The target was a STAS/SEC14 domain-containing protein from Pseudobdellovibrionaceae. Its binding site was a mostly helical surface, with a short stretch of loop, where aromatic and aliphatic side chains lay among charged ones.

Target sequence: MLSYREDHTQKFIEFKVSGKLTREEFEAFVEKIQPRLEKWNGIRMVEVIENLDGVEVMALMKDIQFGLKNWGLFNRLEKCAVVADQKWVRSIAEAVDPLFKPEIKVFQPTQIEEARDWVLH

The binder was a nanobody of 117 residues with this starting sequence: QVQLQESGGGLVQPGGSLRLSCAASGSDDSIFVAGWYRQAPGKQRELVAAIAYYGLTFYADSVKGRFTISRDNAKNTVYLQMNSLKPEDTAVYYCTAKFILDPRLYWGQGTQVTVSS

Predicted starting complex, target first:
Amino acid sequence: MLSYREDHTQKFIEFKVSGKLTREEFEAFVEKIQPRLEKWNGIRMVEVIENLDGVEVMALMKDIQFGLKNWGLFNRLEKCAVVADQKWVRSIAEAVDPLFKPEIKVFQPTQIEEARDWVLH
Amino acid sequence: QVQLQESGGGLVQPGGSLRLSCAASGSDDSIFVAGWYRQAPGKQRELVAAIAYYGLTFYADSVKGRFTISRDNAKNTVYLQMNSLKPEDTAVYYCTAKFILDPRLYWGQGTQVTVSS
Repeated sequence: MLSYREDHTQKFIEFKVSGKLTREEFEAFVEKIQPRLEKWNGIRMVEVIENLDGVEVMALMKDIQFGLKNWGLFNRLEKCAVVADQKWVRSIAEAVDPLFKPEIKVFQPTQIEEARDWVLH
Repeated sequence: QVQLQESGGGLVQPGGSLRLSCAASGSDDSIFVAGWYRQAPGKQRELVAAIAYYGLTFYADSVKGRFTISRDNAKNTVYLQMNSLKPEDTAVYYCTAKFILDPRLYWGQGTQVTVSS
């Protein structure tokens, strides 16, 4: 399951992945986010990940970065918070491309409000 | 030991079609990204197409609209459907893959594609 919300004034995007993500769900997310990435600069993003295993977490992180790199949109993000269980911190760190430009910080599920505040300030 | 086995190359007339396949074996890991490079004699190897785990694709400008990359995760296999082939598509085509848990890029041995009258 994937859910999505945005705030145009703050250039804020939040999405949540809960359980296995299908190709169709990922494509729908891309259709929503791609126009924002093409028009907005300084995007503040929160990714909430739950009920995925470490391989699926790595695949998700890598696919997002693959898309951004190939569309030339790495520079559109300023901050990215990843809200995920502590046990996935290493998997997330291993999945991040060292050339990925935005500042990335990992937060625990109990810290979702802290993550939202961090990306906006 | 990870192996990438290409198949489907050959000789075809201009305007024709070929379908390349690349089957991965020797790993418990899933393919993160796979793709096809090609190299013509005397030229640098170039990326032709790539496909990521959830199906995002990349195509070189020279092949957009003519080539389609796809994957079958259950078979750990990647395909390149090549339509409307031109003589300038003549090259050795190499399958490449990175697996989710392994940072290394793996290469197949290559398969020759020749587009000629």

Residues were numbered sequentially along each chain, without an antibody numbering scheme. Each design was made from, and compared with, the best one so far, called the template. All structures, and all judgments of whether binding rose, fell or held steady, came from computation rather than measurement.

## Design 1: L101Y

L101Y left the predicted hold on the target tighter than that of the starting template. In the binder's CDR3 loop, Leu101 had rested against target Val55. Tyrosine kept that contact, reached target Met58 and hydrogen-bonded to the backbone of target Gly54 and Val55, so its ring and hydroxyl plausibly suited a greasy patch with exposed backbone. Binder Tyr53 also met target Val55, although binder Ile100 lost a backbone hydrogen bond to target Lys62. This design became the template.

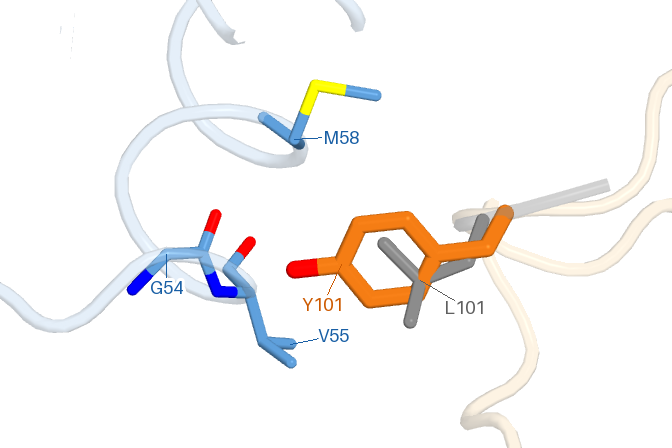
L101Y beside target Gly54, Val55 and Met58, with the old side chain gray, the new one orange and target residues blue. Only one of the repeated predictions is pictured each time, with dashes for its possible hydrogen bonds; the text counts only contacts that most of the models share.

## Design 2: L56Y

Carrying L56Y, the binder was predicted to bind far worse than the template. Leu56 in CDR2 had nestled among target Phe26, Val30, Phe66 and Trp71. The variant could not be placed reliably, perhaps because this hydrophobic cluster had no room for a larger ring with a polar tip. Leucine was retained.

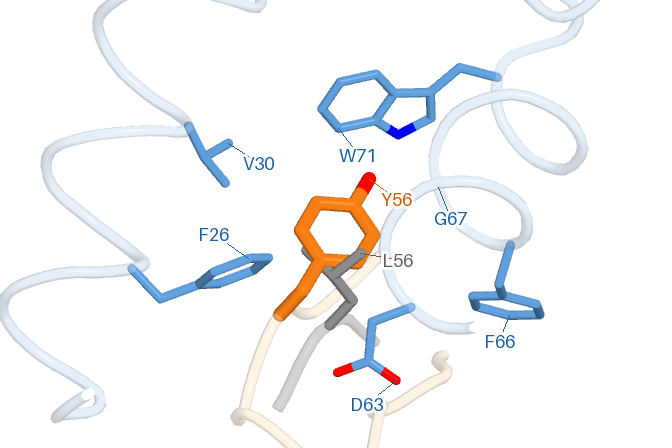
L56Y among target Phe26, Val30, Phe66 and Trp71.

## Design 3: G55W/P103D

G55W/P103D improved modelled binding. In CDR2, Gly55 had only grazed the target, whereas tryptophan lay against target Thr22 and Arg23. In CDR3, Pro103 had made no consistent contact, and aspartate brushed the oppositely charged target Lys62. Binder Phe32 and Phe58 gained contact with target Phe66 as binder Leu56 lost it, and Phe58 also reached target Trp71. Neither replacement could be credited alone, and both entered the template.

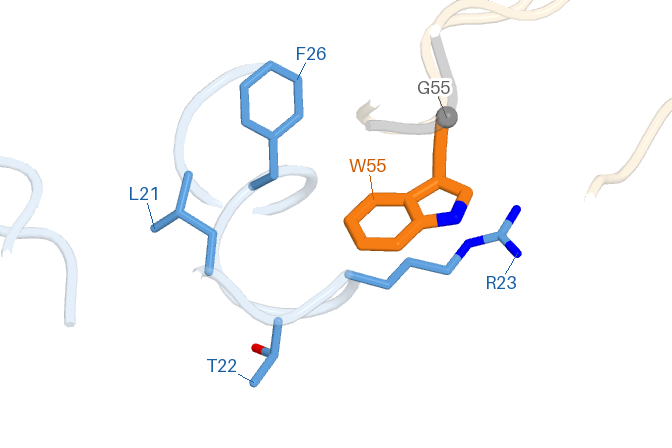
G55W beside target Leu21, Thr22, Arg23 and Phe26.

## Design 4: I100A

Given I100A, predicted binding dropped sharply. In this template, Ile100 of CDR3 touched target Met58 and Ala59 and again had its backbone hydrogen bond to target Lys62. The variant yielded no dependable complex and was discarded. Because alanine offers the same backbone groups, the loss of nonpolar bulk was the likelier cause.

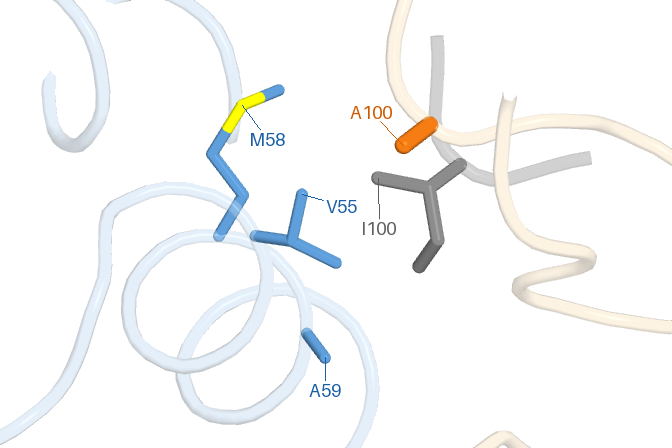
I100A near target Val55, Met58 and Ala59.

## Design 5: W55Q

W55Q left the computed hold looser than the template's. Glutamine kept the contact with target Arg23 but gave up Thr22. Among other shifts, binder Tyr54 lost a hydrogen bond to the backbone of target Glu56. The broad indole seemed to cover this part of the site better than a flexible amide, and Trp55 stayed.

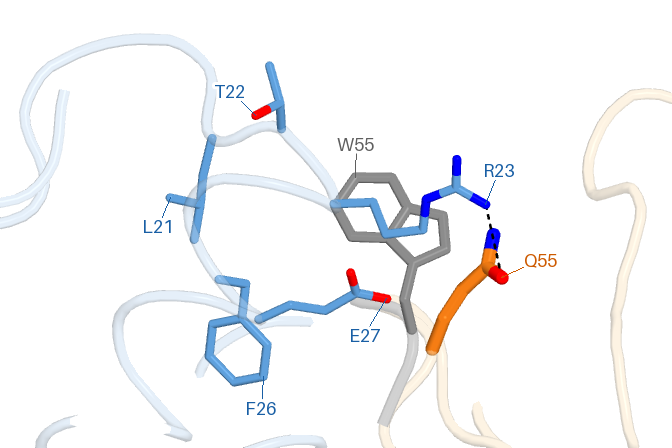
W55Q beside target Thr22, Arg23 and their neighbors.

## Design 6: F32P

With F32P, the binder was expected to bind far worse than the template. Phe32 in CDR1 had spanned target Lys62, Asp63 and Phe66, and no convincing arrangement emerged without it. Proline removed the aromatic surface and may also have distorted the loop. It was not kept.

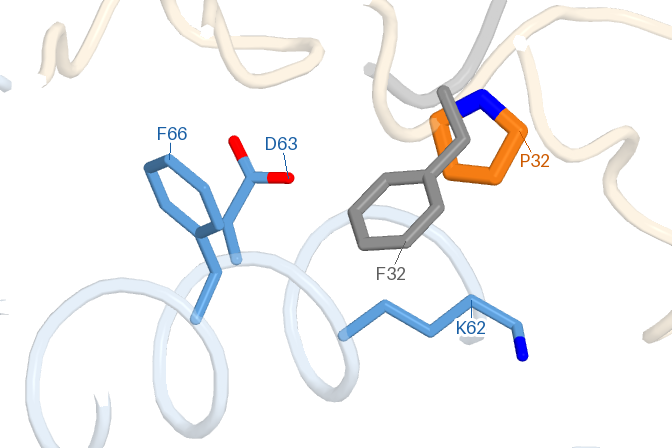
F32P facing target Lys62, Asp63 and Phe66.

## Design 7: V33W

V33W was predicted to impair binding. At this CDR1 position, tryptophan touched target Phe66 as valine had, but the binder's neighboring Phe32 lost contact with that ring. The added bulk found no new partner and may have crowded the loop. The template was unchanged.

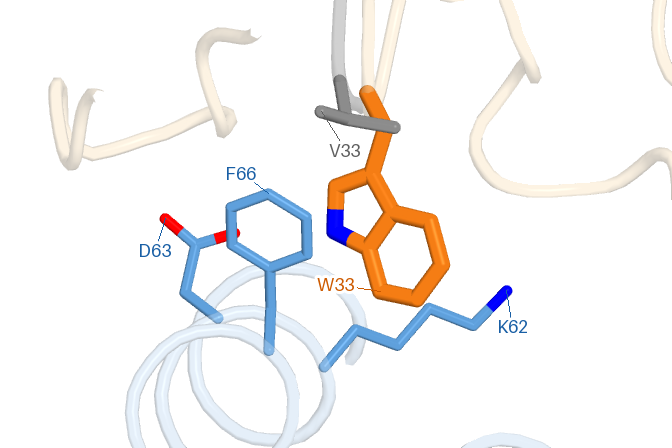
V33W near target Lys62, Asp63 and Phe66.

## Design 8: Y54F/I100R

Given Y54F/I100R, modelled binding fell steeply. Tyr54 in CDR2 had lain against target Leu21, Phe26, Ala59, Leu60 and Asp63, with a hydrogen bond to the backbone of target Glu56. Phenylalanine lacked the hydroxyl for that bond, while arginine brought charge to a CDR3 position that had faced nonpolar target Met58 and Ala59. Either could have explained why no reliable complex was found, and both were dropped.

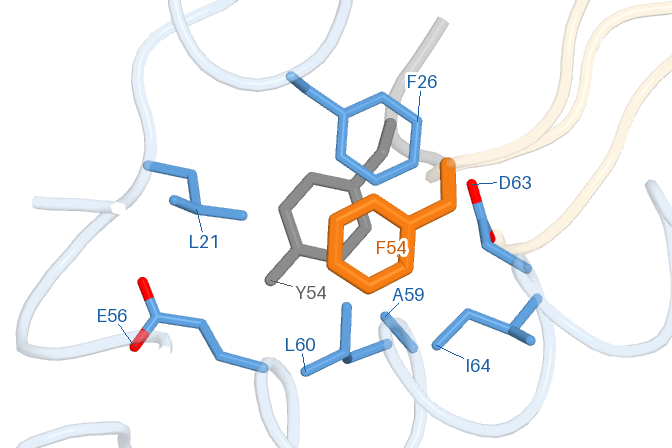
Y54F, with the variant laid onto the earlier design's pose, near target Leu21, Phe26, Glu56, Leu60 and Asp63.

## Design 9: A52L

A52L loosened the predicted hold relative to the template. Ala52 in CDR2 had touched target Phe66, and leucine touched target Asp63 as well. The added contact may have been a liability, since it set hydrocarbon against an acidic residue without offering a hydrogen bond. The design was set aside.

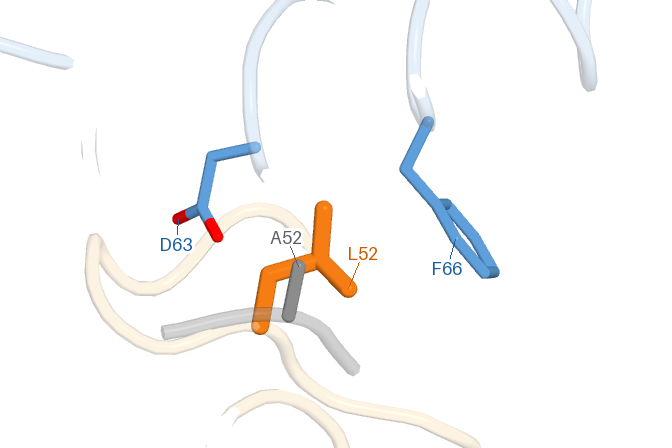
A52L beside target Asp63 and Phe66.

## Design 10: V33I

Carrying V33I, the binder was computed to bind worse than the template. Isoleucine met target Phe66 just as valine had, so the contacts did not explain the decline. Valine remained.

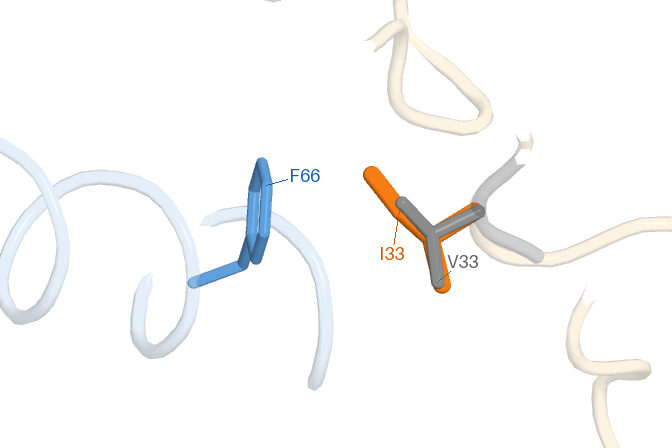
V33I next to target Phe66.

## Design 11: F32I/V33P

F32I/V33P severely impaired predicted binding. Both CDR1 positions lost target Phe66: Ile32 merely skimmed target Ala59 and Asp63, and Pro33 had no lasting contact. Binder Phe58 also parted from target Phe66 and Trp71, and new contacts elsewhere evidently did not compensate. The blame could not be divided between the replacements, and neither was kept.

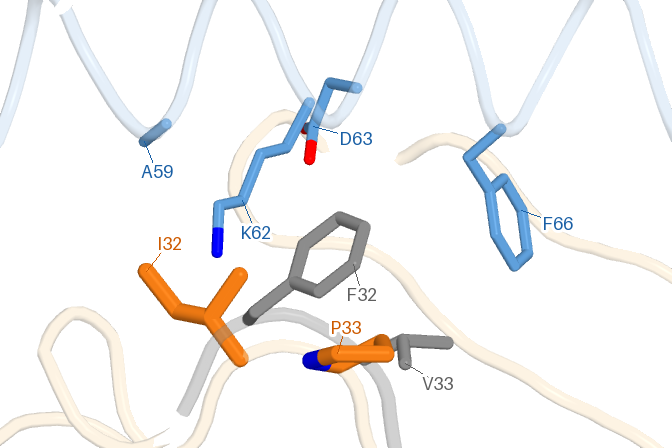
F32I/V33P near target Ala59, Lys62, Asp63 and Phe66.

## Design 12: L56N

With L56N, computed binding dropped greatly. The template's Leu56 sat against target Phe26 and Trp71, whereas the variant had no trustworthy placement. Asparagine is close to leucine in size but polar, so this result and L56Y together suggested a need for a moderately sized, nonpolar side chain. The template stood.

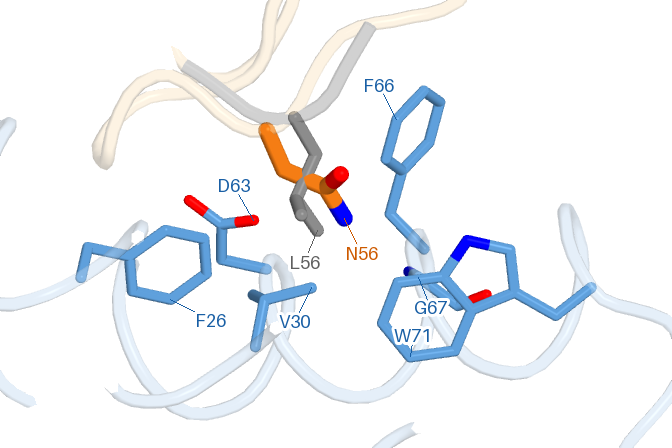
L56N among target Phe26, Val30, Phe66 and Trp71.

## Design 13: F58T

F58T left the modelled hold weaker than the template's. Phe58 in CDR2 had touched target Phe66, Asn70 and Trp71, but threonine reached only Asn70. Binder Leu56 regained target Phe66, and binder Tyr101 recovered a lapsed hydrogen bond to target Gly54, yet the lost aromatic packing apparently mattered more. Phenylalanine was retained.

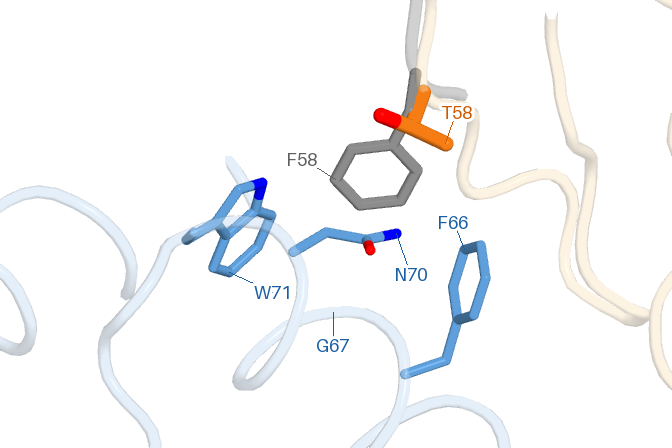
F58T beside target Phe66, Asn70 and Trp71.

## Design 14: V33L

Carrying V33L, the binder was predicted to bind much like the template, which stayed in place. Leucine preserved the contact with target Phe66, while binder Phe32 lost its own. The same loss had accompanied V33W, so it was unlikely to explain that decline alone. The contacts did not reveal why leucine was tolerated and isoleucine was not.

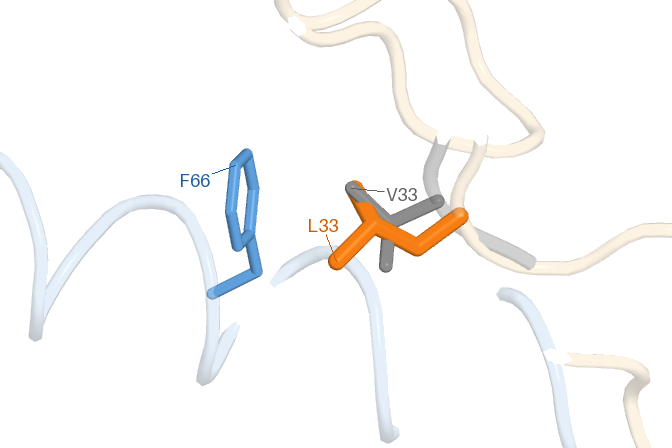
V33L next to target Phe66.

## Design 15: L56Y/F58M

L56Y/F58M was expected to impair binding greatly. Binder Leu56 and Phe58 had together covered target Phe26, Phe66, Asn70 and Trp71, and the variant found no well-defined position. L56Y had been very damaging alone in an earlier template and may have sufficed here, leaving the effect of methionine unknown. Neither was adopted.

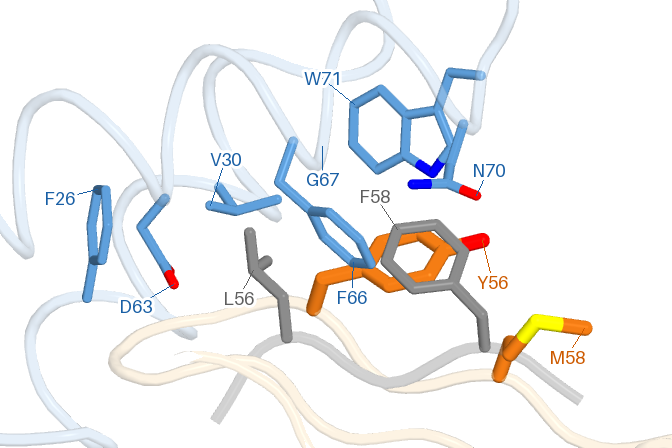
L56Y/F58M near target Phe26, Phe66, Asn70 and Trp71.

## Design 16: Y54N/F58Y

Given Y54N/F58Y, predicted binding fell far below the template's. Asparagine removed the ring that had fitted against target Leu21, Phe26 and Leu60, while tyrosine added a hydroxyl to the ring beside target Phe66 and Trp71. The former was the more drastic chemical change, but without a credible complex or separate tests the cause remained uncertain. The pair was discarded.

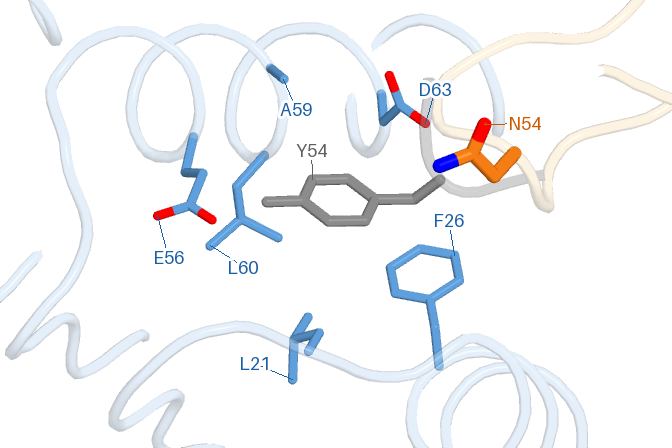
Y54N, with the variant laid onto the earlier design's pose, near target Leu21, Phe26, Glu56, Leu60 and Asp63.

## Design 17: A52S

A52S tightened the predicted hold relative to the template. Serine kept alanine's contact with target Phe66 and added a hydrogen bond to target Asp63, while binder Tyr101 regained its bond to the backbone of target Gly54. Set against A52L, the result suggested that this carboxylate preferred a small hydrogen-bond donor to nonpolar bulk. The replacement was kept.

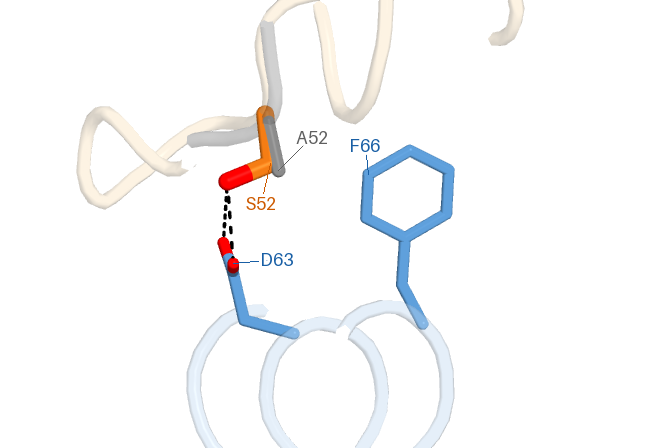
A52S beside target Asp63 and Phe66.

## What the target wanted

The best design overall was A52S/G55W/L101Y/P103D, with this sequence: QVQLQESGGGLVQPGGSLRLSCAASGSDDSIFVAGWYRQAPGKQRELVAAISYYWLTFYADSVKGRFTISRDNAKNTVYLQMNSLKPEDTAVYYCTAKFIYDDRLYWGQGTQVTVSS

It was predicted to bind far better than the starting nanobody, although confidence in its modelled interface was only moderate.

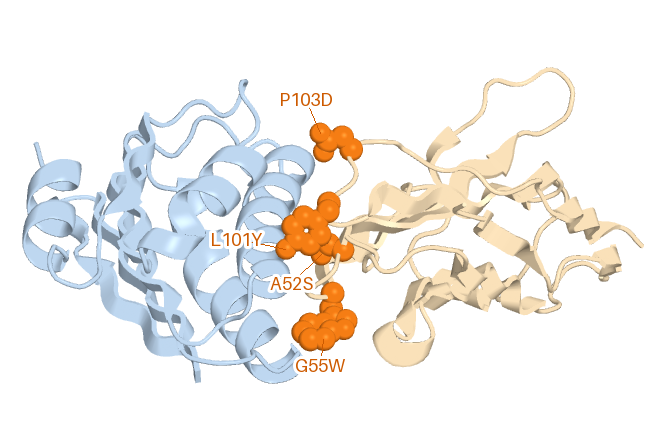
The whole final complex, with the target pale blue, the binder pale orange and the side chains of A52S/G55W/L101Y/P103D as orange spheres.

The predictions favored an interface centered on the binder's CDR2. Position 52 called for a small hydrogen-bond donor beside target Asp63, and position 55 for a broad ring over target Thr22 and Arg23. The target's aromatic cluster of Phe26, Phe66 and Trp71 was best met by aliphatic Leu56 and aromatic Phe58. Binder Tyr53 and Tyr54 combined packing with backbone hydrogen bonds to target Asp63, although the former was never replaced and the latter never alone.

In CDR1, the models favored aromatic Phe32, with valine or leucine at position 33, against target Phe66. In CDR3, they favored nonpolar bulk at position 100 and a tyrosine at 101 that could both pack and bond to the target backbone. Binder Asp103 formed a salt bridge with target Lys62 in the final model, but its separate contribution was untested.

The predictions argued against proline in place of Phe32, tryptophan or isoleucine at 33, nonpolar bulk at 52, polar groups at 56, and smaller side chains at 55, 58 or 100.